The surface that the binder covers is mostly greasy: Phe48, Leu52, Pro57, Ala59, Val60, Ala63 and Leu64 lie close together, with the charged residues Asp62, Arg70 and Glu133 around them. It belongs to a ribosomal protein S18 acetylase RimI-like enzyme from Nocardioidaceae, and the binder is a nanobody. Every structure and every binding effect described here is computed; none has been measured. Residues are numbered sequentially along each chain, so antibody numbering schemes do not apply.

Target sequence: MTSTDLPDRRTSGPTPRGLRIRGATRADRTELAGLLRGLSLESSYRRFQTGLGPEPPPAVLDALLPEGLRGAAVLAYVGSALVGHGLWVRAGATPVAEIGLIVADDHQGRGIGTALARGLMADLGAHGVERVEVFASVTNEPVIRMVRRQAPDAVAEPDGATVTYSFAIPVLARAVRPVA

Starting nanobody: QVQLVESGGGLVQAGGSLRLSCAASGRTSSIYAMGWFRQAQGKEREFVATINLRDGSTYYTNSVKGRFTISRDDATNTVYLQMNSLKPEDTAIYYCAASRARGLIARVLEDGYNYWGQGTQVTVSS

Computed backbone of the complex, before any changes:
């Protein structure tokens, strides 16, 4: 999971009016490509550990829109604008999932990453996931702060310039959001 | 410190099959995943398939799904790409690659791979 919220006492603002979170499908592929092209190099690096080039590779777009029981994605909109993407992918046939988040640079610091994460946690619980893993650069302070705040019992496994956080999903996640 | 050697490329008629092999040697304990990429003449190298060496999960680019299978023989540190129902558009140099990265997104990106083989040519004639 990566949050693109940057540390700055001036970047925290109110959650936008009209923020909507919905499930993603493969029909959203073209719009998702637009969101990725609009990311700054810093935001792209924090999410992917590299830039994506002038066109996001097709394999990246497909991996960000998983199908079936292996994972799911959610999208965040403000009005008609796609401003965020959240993903979970199950690790094989285990109760463990990897999570990642993207928020458009000009919408960071407004709680959108947190909203995406909450949507993912409800869906994860409904699909029998028990633990999540978040992979991040050790310099990704917004993700590190979010993990400390939201999952204080997370186990950190550093590996050079990166760290993996592992934590149990809340037992109440399955009861909090029984979506349609 | 990881060396990868591909084999199994060649010329095959459309509808045929080939099996590529990639033998890994050296300090392989640091490798979490292996994958295959391909580069057709005049095109950029593209992702084909990857396998997570910890949990055995696989992922394929859409154009090969259902036709190609990636697998691993733990006893020999060898990864295979079984290619069935081959089409002329599968013609390319196929590269084996190995990654220290655990996550799926890193494993579908060229830059998520730390070690590369020399490539093996696959040519599919009509």
């Amino acid at each position: 999971m990566t949050s693109t919220d940057l540390p700055d006492r001036r970047t925290s603002g109110p959650t936008p009016r009209g923020l909507r979170i919905r499930g993603a499908t493969r029909a959203d592929r073209t719009e998702l490509a637009g969101l990725l092209r609009g990311l700054s190099l810093e935001s792209s690096y924090r999410r992917f550990q590299t830039g994506l080039g002038p066109e996001p590779p097709p394999a990246v777009l497909d991996a960000l829109l998983p199908e079936g029981l292996r994972g799911a994605a959610v999208l965040a909109y403000v009005g008609s604008a796609l401003v965020g993407h959240g993903l979970w992918v199950r690790a094989g046939a285990t109760p463990v999932a990897e999570i990642g988040l993207i928020v458009a640079d000009d919408h960071q610091g407004r709680g959108i990453g947190t909203a995406l994460a909450r949507g993912l946690m409800a869906d994860l619980g409904a699909h029998g996931v028990e633990r999540v893993e978040v992979f991040a650069s050790v310099t990704n302070e917004p993700v590190i702060r979010m993990v400390r705040r939201q999952a204080p019992d997370a186990v950190a496994e550093p590996d050079g310039a990166t760290v993996t956080y592992s934590f149990a999903i809340p037992v109440l996640a399955r009861a909090v959001r029984p979506v349609a | 410190q990881v060396q990868l050697v591909e084999s199994g490329g060649g010329l095959v008629q459309a509808g045929g099959s080939l099996r590529l092999s990639c033998a890994a040697s050296g300090r392989t304990s640091s490798i979490y995943a292996m994958g295959w990429f391909r580069q057709a003449q005049g095109k950029e190298r593209e992702f084909v398939a990857t396998i997570n060496l910890r949990d055995g999960s696989t992922y394929y680019t859409n154009s090969v799904k259902g036709r190609f299978t990636i697998s691993r023989d733990d006893a020999t540190n060898t990864v295979y790409l079984q290619m069935n129902s081959l089409k002329p558009e599968d013609t390319a140099i196929y590269y084996c690659a190995a990654s220290r990265a655990r996550g799926l997104i890193a494993r579908v990106l060229e830059d998520g791979y730390n070690y590369w083989g020399q490539g093996t040519q696959v040519t599919v004639s009509s």

In the starting model, the nanobody's CDR3 supplies most of the greasy contact, through Leu104, Ile105, Val108 and Leu109, while Arg102 pairs with the target's Glu133. From CDR2, Tyr59 rests on Ala63 and Thr58 bonds to Arg70 through its backbone. Each mutant below is compared with the current lead, the best design so far.

### Serine at 109

Is the p.Leu109Ser mutant a weaker or stronger partner for the target than the starting design?

Stronger, the model predicts, and it becomes the current lead. Leu109, in CDR3, packs against the target's Leu52, Pro57 and Val60. The small, polar Ser109 keeps only light contact with Pro57 and Val60. On contacts alone this looks like a loss, so they do not explain the gain.

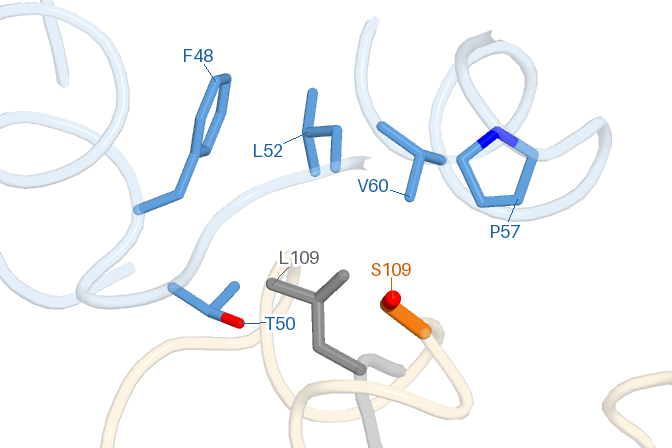
Close-up of p.Leu109Ser, with the old side chain in gray, the new one in orange and target residues Phe48, Thr50, Leu52, Pro57 and Val60 in blue. Dashes in these pictures mark polar contacts in a single prediction; the text follows the consensus of the predictions, so the two can differ.

### Tyrosine at 103, valine at 112

Can you please tell me, is the p.Gly103Tyr/p.Gly112Val mutant better, worse, or the same as the current lead for binding the target?

Much worse, by prediction, so the lead stays. Both glycines are in CDR3; Gly103 has no lasting contact with the target and Gly112 only grazes Thr50. With both mutations, the model cannot settle on a way to dock the binder. The added bulk may be hard to fit, but the pair does not show which residue is responsible.

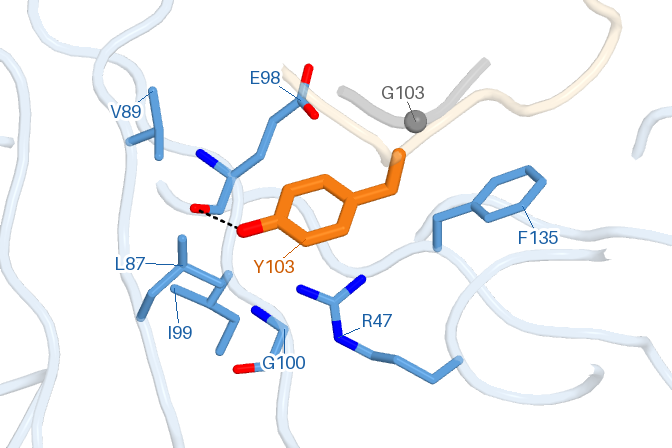
Close-up of p.Gly103Tyr, with target residues Arg47, Leu87, Val89, Glu98, Ile99, Gly100 and Phe135.

### Histidine at 112

Is predicted binding to the target diminished in the p.Gly112His mutant?

No, it is about the same as in the current lead, which is kept. In place of Gly112's light touch on Thr50, His112 packs against Gln49 and Thr50, and its side chain hydrogen-bonds to the backbone of Phe48. These extra contacts bring no predicted gain, and nothing in them says why.

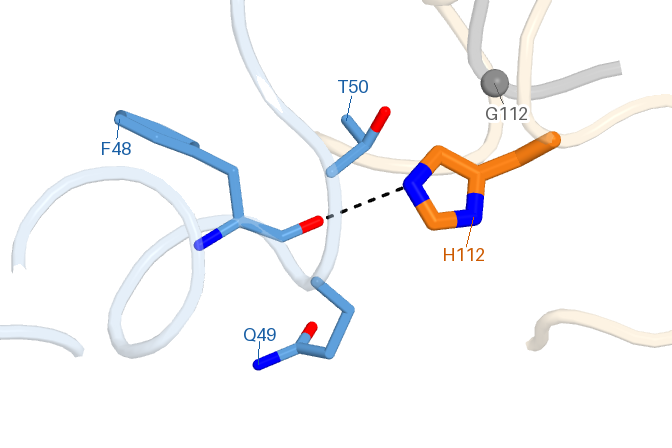
Close-up of p.Gly112His, with target residues Phe48, Gln49 and Thr50.

### Proline at 59

Is the p.Tyr59Pro mutant a weaker or stronger partner for the target?

Much weaker, it is predicted, and the current lead stands. Tyr59, in CDR2, lays its side chain against Ala63. With Pro59 the model finds no dependable docked arrangement. A likely reason is that proline has no aromatic ring to cover this patch.

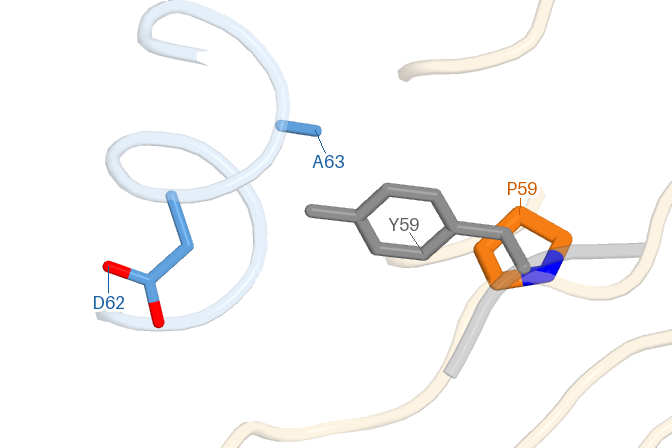
Close-up of p.Tyr59Pro, with target residues Asp62 and Ala63.

### Lysine at 105

Can you please tell me, is the p.Ile105Lys mutant better, worse, or the same as the current lead for binding the target?

Far worse, according to the model, and it is not carried forward. Ile105, in CDR3, is surrounded by Phe48, Val60, Ala63 and Leu64. Lys105 leaves the complex without a trustworthy pose, probably because a positive charge is poorly suited to such greasy surroundings.

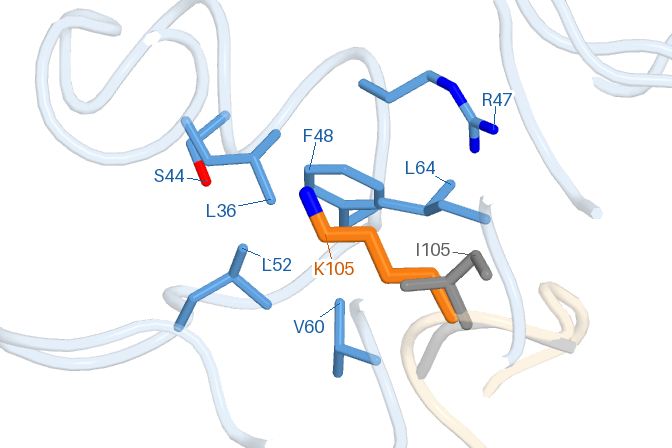
Close-up of p.Ile105Lys, laid onto the earlier design's pose, with target residues Leu36, Ser44, Arg47, Phe48, Leu52, Val60 and Leu64.

### Arginine at 108

Is predicted binding to the target diminished in the p.Val108Arg mutant?

Yes, severely, and the current lead is unchanged. Val108, in CDR3, packs on Ala59 and Val60. Once it is Arg108, the docked position can no longer be modelled with confidence. The inference is the same as at 105: a large charged side chain suits this nonpolar patch badly.

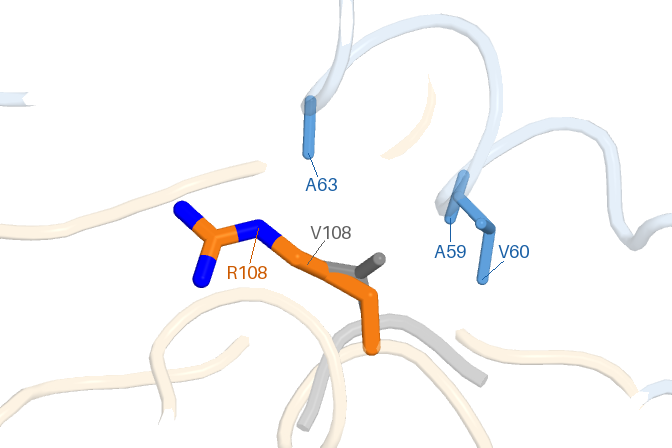
Close-up of p.Val108Arg, with target residues Ala59, Val60 and Ala63.

### Asparagine at 57

Is the p.Ser57Asn mutant a weaker or stronger partner for the target?

Apparently neither, by prediction, so the current lead remains. Ser57, in CDR2, packs against Ala91. Asn57 spreads itself thinly, with light contacts to Arg70, Arg90, Ala91 and Gly92. One modest set of contacts replaces another, which fits the lack of change.

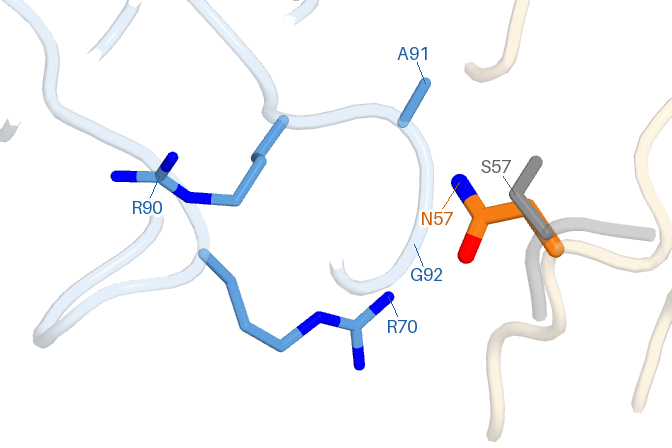
Close-up of p.Ser57Asn, with target residues Arg70, Arg90, Ala91 and Gly92.

### Asparagine at 58, glycine at 111

Can you please tell me, is the p.Thr58Asn/p.Asp111Gly mutant better, worse, or the same as the current lead for binding the target?

Much better, the model predicts, and it becomes the current lead. In CDR2, residue 58 bonds to Arg70 through its backbone both before and after the mutation. In CDR3, Asp111 only brushes Thr50, Gly51, Leu52 and Gly53, whereas Gly111 makes a backbone hydrogen bond to Thr50. That new bond may contribute, but the mutations come together and neither can claim the gain.

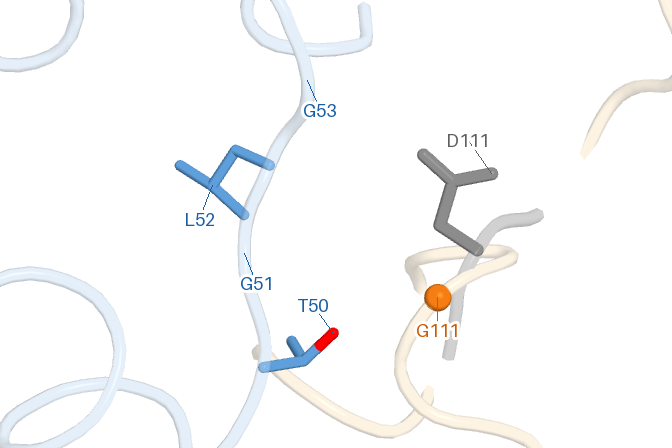
Close-up of p.Asp111Gly, with target residues Thr50, Gly51, Leu52 and Gly53.

### Asparagine at 54, glycine at 104

Is predicted binding to the target diminished in the p.Arg54Asn/p.Leu104Gly mutant?

Yes, greatly, and the current lead is kept. Arg54, in CDR2, lightly touches Glu157. Leu104, in CDR3, packs on Val89 and bonds to Glu98 through its backbone. With both changed, no reliable pose emerges. Losing leucine's greasy side chain may well matter, though the pair leaves the shares unknown.

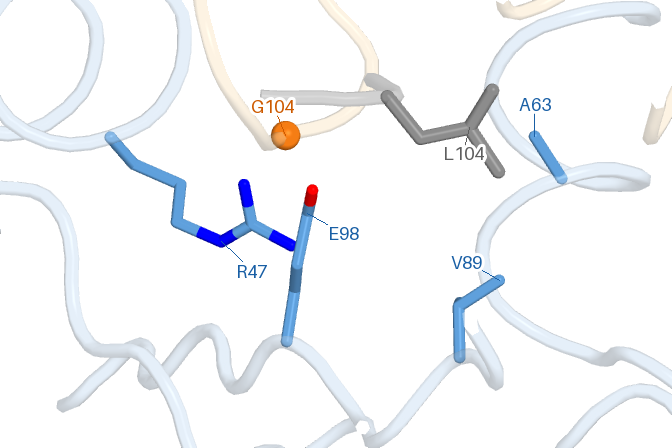
Close-up of p.Leu104Gly, with target residues Arg47, Ala63, Val89 and Glu98.

### Serine at 59

Is the p.Tyr59Ser mutant a weaker or stronger partner for the target?

Much weaker, it is predicted, and the current lead stays. Tyr59's packing on Ala63 disappears, and Ser59 holds no steady contact of its own. Gly111 also loses its backbone bond to Thr50. Serine is probably too small to replace the tyrosine.

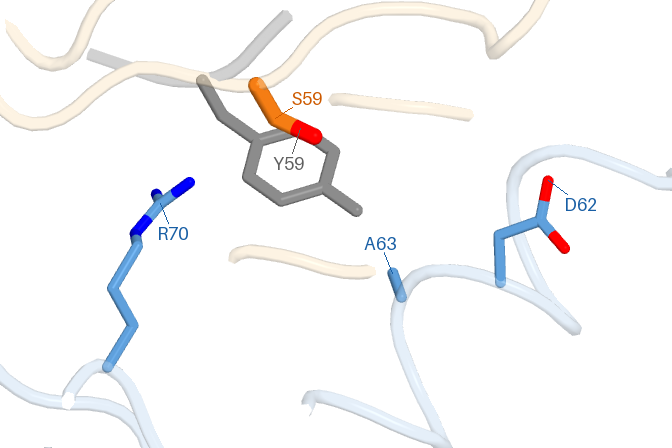
Close-up of p.Tyr59Ser, with target residues Asp62, Ala63 and Arg70.

### Isoleucine at 104

Can you please tell me, is the p.Leu104Ile mutant better, worse, or the same as the current lead for binding the target?

Worse, by prediction, so it is set aside. Ile104 still packs on Val89 and keeps the backbone bond to Glu98, and it adds packing on Glu98. The contacts therefore give no reason for the decline. Perhaps the different shape of the side chain matters.

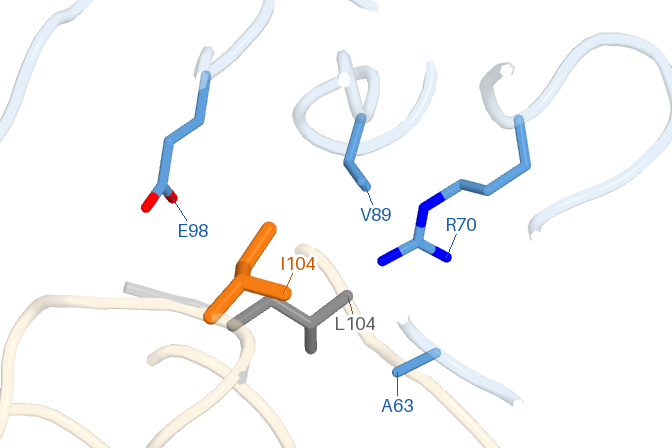
Close-up of p.Leu104Ile, with target residues Ala63, Arg70, Val89 and Glu98.

### Isoleucine at 104, leucine at 109

Is predicted binding to the target diminished in the p.Leu104Ile/p.Ser109Leu mutant?

Yes, it is diminished, and the current lead holds. Ile104 behaves as it does alone. Leu109 replaces serine's faint contacts with packing on Phe48, Thr50, Leu52, Pro57 and Val60. Tyr59 gains packing on Arg70, while Ile105 loses Val60. The wider greasy contact does not rescue the pair, and p.Leu104Ile is already predicted to be worse by itself.

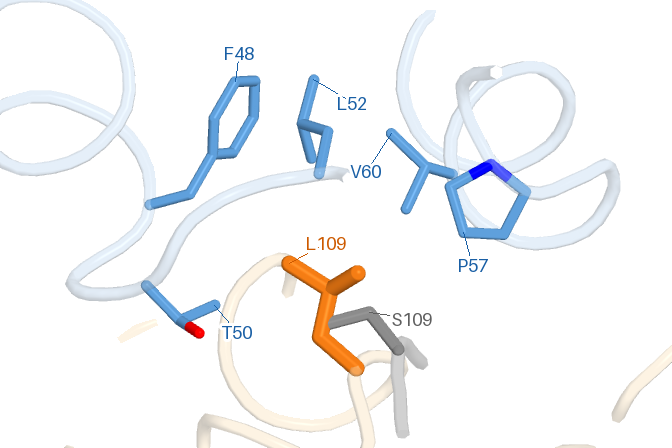
Close-up of p.Ser109Leu, with target residues Phe48, Thr50, Leu52, Pro57 and Val60.

### Histidine at 112, with Gly111 present

Is the p.Gly112His mutant, now made in the newer lead, a weaker or stronger partner for the target?

Much weaker, the model suggests, and the lead is unchanged. Here His112 finds no lasting contact, and neighbouring Gly111 loses its backbone bond to Thr50. Arg102 gains a salt bridge with Glu133, which evidently does not compensate. The same mutation is roughly neutral in the earlier lead, so its effect depends on the background.

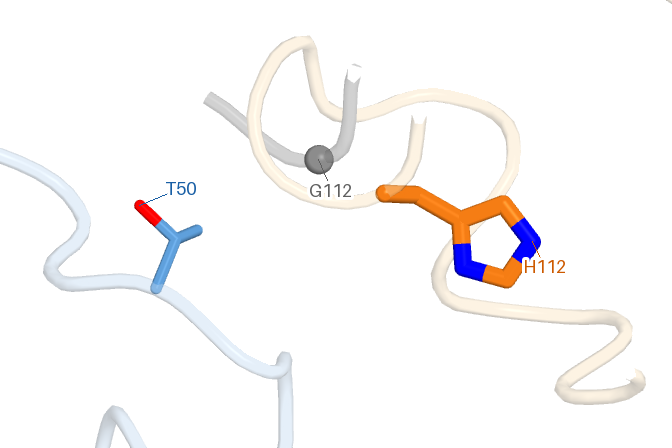
Close-up of p.Gly112His in the newer lead, with target residue Thr50.

### Glutamine at 59, tyrosine at 104

Can you please tell me, is the p.Tyr59Gln/p.Leu104Tyr mutant better, worse, or the same as the current lead for binding the target?

About the same, it is predicted, so the lead remains. Gln59 makes only light contact with Ala63 and Arg70. Tyr104 packs on Ala63, Leu87 and Val89 and keeps the backbone bond to Glu98. Elsewhere, Arg102 loses its salt bridge with Glu157, and the binder's Lys65 comes near the like-charged Arg26. Tyr104's broader packing may offset these losses.

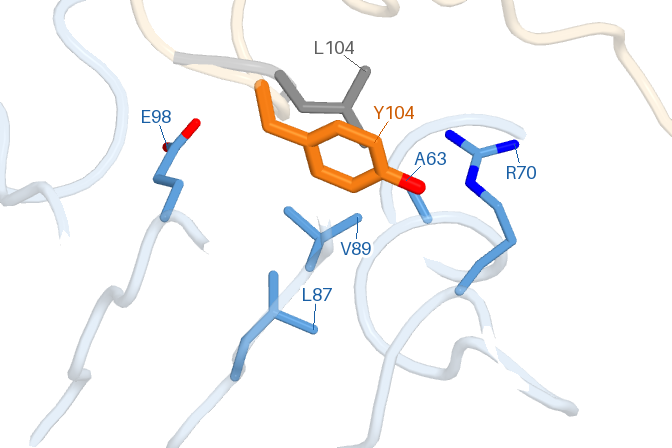
Close-up of p.Leu104Tyr, with target residues Ala63, Arg70, Leu87, Val89 and Glu98.

### Tyrosine at 108, threonine at 111

Is predicted binding to the target diminished in the p.Val108Tyr/p.Gly111Thr mutant?

Yes, it is, and the current lead stays. Tyr108 keeps Ala59 and Val60 and adds Ala63. Thr111 keeps the backbone bond to Thr50 and adds side-chain bonds to Thr50 and Gly51. Yet Asn58 loses its bond to Arg70, Tyr59 its packing on Ala63, and Ile105 its packing on Val60. Local gains seem to cost contacts elsewhere; which mutation is to blame is unresolved.

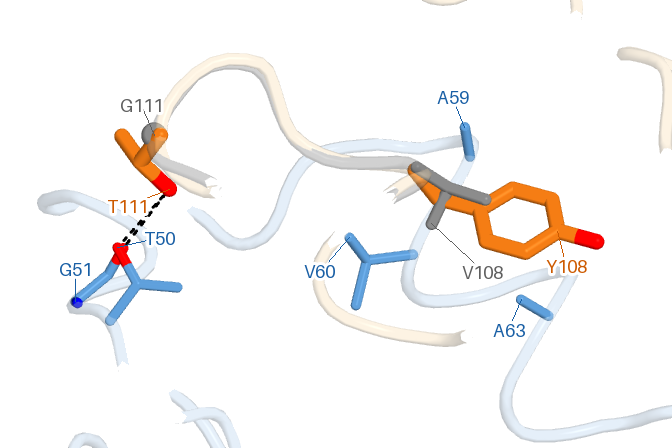
Close-up of p.Val108Tyr/p.Gly111Thr, with target residues Thr50, Gly51, Ala59, Val60 and Ala63.

### Threonine at 55, aspartate at 59

Is the p.Asp55Thr/p.Tyr59Asp mutant a weaker or stronger partner for the target?

Much weaker, by prediction, and it goes no further. Both positions are in CDR2. Thr55 packs on Ala91, which Asp55 only skims, and Asp59 forms a salt bridge with Arg70 in place of tyrosine's packing on Ala63. Leu104 gains Ala63 while Ile105 loses Leu87. The new charge pair apparently does not make up for the missing aromatic ring, though the two mutations are not separated.

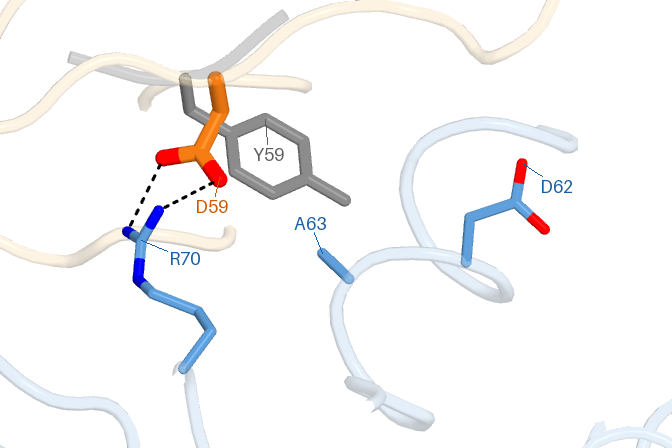
Close-up of p.Tyr59Asp, with target residues Asp62, Ala63 and Arg70.

### Leucine at 109

Can you please tell me, is the p.Ser109Leu mutant better, worse, or the same as the current lead for binding the target?

The same, or nearly so, in the model, and the lead is kept. Leu109 again packs on Phe48, Thr50, Leu52, Pro57 and Val60. Meanwhile Asn58 loses its backbone bond to Arg70 and Ile105 its packing on Val60, which may cancel the benefit.

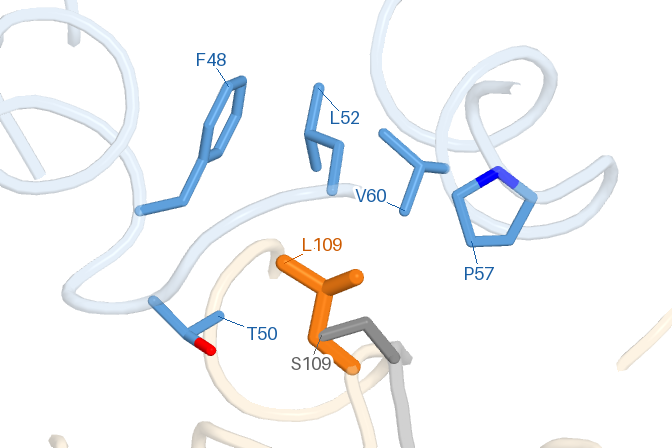
Close-up of p.Ser109Leu made alone, with target residues Phe48, Thr50, Leu52, Pro57 and Val60.

### Arginine at 111, asparagine at 112

Is predicted binding to the target diminished in the p.Gly111Arg/p.Gly112Asn mutant?

No, it is essentially undiminished, but not improved either, so the current lead stands. Arg111 gives up the backbone bond to Thr50, packs on that residue instead and bonds through its side chain to Gly51's backbone. Asn112 bonds likewise to Phe48's backbone and packs on Gln49 and Thr50. Tyr59 gains Arg70 and Ile105 loses Val60. Gains and losses plausibly balance.

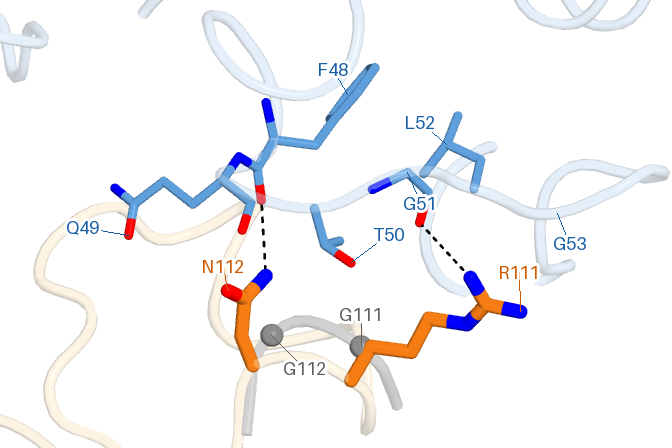
Close-up of p.Gly111Arg/p.Gly112Asn, with target residues Phe48, Gln49, Thr50, Gly51, Leu52 and Gly53.

### The best design and what the target wants

The best design overall is the p.Thr58Asn/p.Asp111Gly mutant, which also carries p.Leu109Ser. It is predicted to be a far stronger partner than the starting nanobody.

Final nanobody: QVQLVESGGGLVQAGGSLRLSCAASGRTSSIYAMGWFRQAQGKEREFVATINLRDGSNYYTNSVKGRFTISRDDATNTVYLQMNSLKPEDTAIYYCAASRARGLIARVSEGGYNYWGQGTQVTVSS

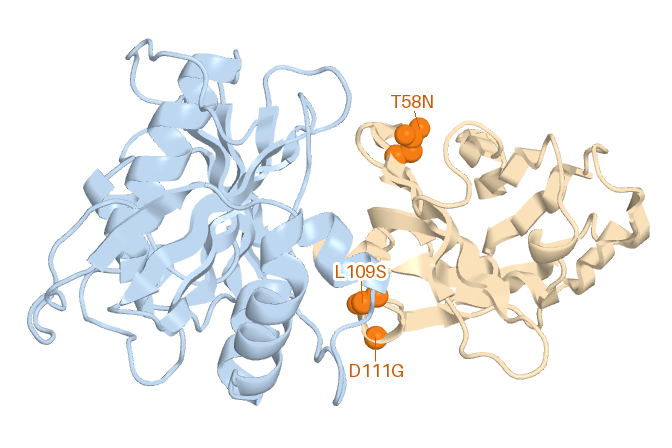
The whole final complex, with the target in pale blue, the binder in pale orange and the side chains that differ from the start as orange spheres.

The predictions favor a binder that meets the greasy patch with greasy side chains. Ile105 sits at its center and Val108 beside it; a positive charge at either position is predicted to be very damaging. Position 104 favors leucine: isoleucine is worse, glycine fails alongside a second mutation, and tyrosine holds level only in company with Gln59.

Position 59 favors tyrosine. Proline and serine are each predicted to be far worse, as is aspartate when paired with Thr55, while glutamine is tolerated together with Tyr104. Position 109 is more forgiving: serine helps at first, yet restoring leucine later changes little.

Around Thr50, glycine at 111 offers a useful backbone bond, though its own share of the large gain is unproven. Position 112 is best left as glycine in the final design, where histidine alone is harmful, although asparagine is tolerated with Arg111. The broader caution is that new contacts do not guarantee stronger predicted binding, especially when established ones are lost elsewhere.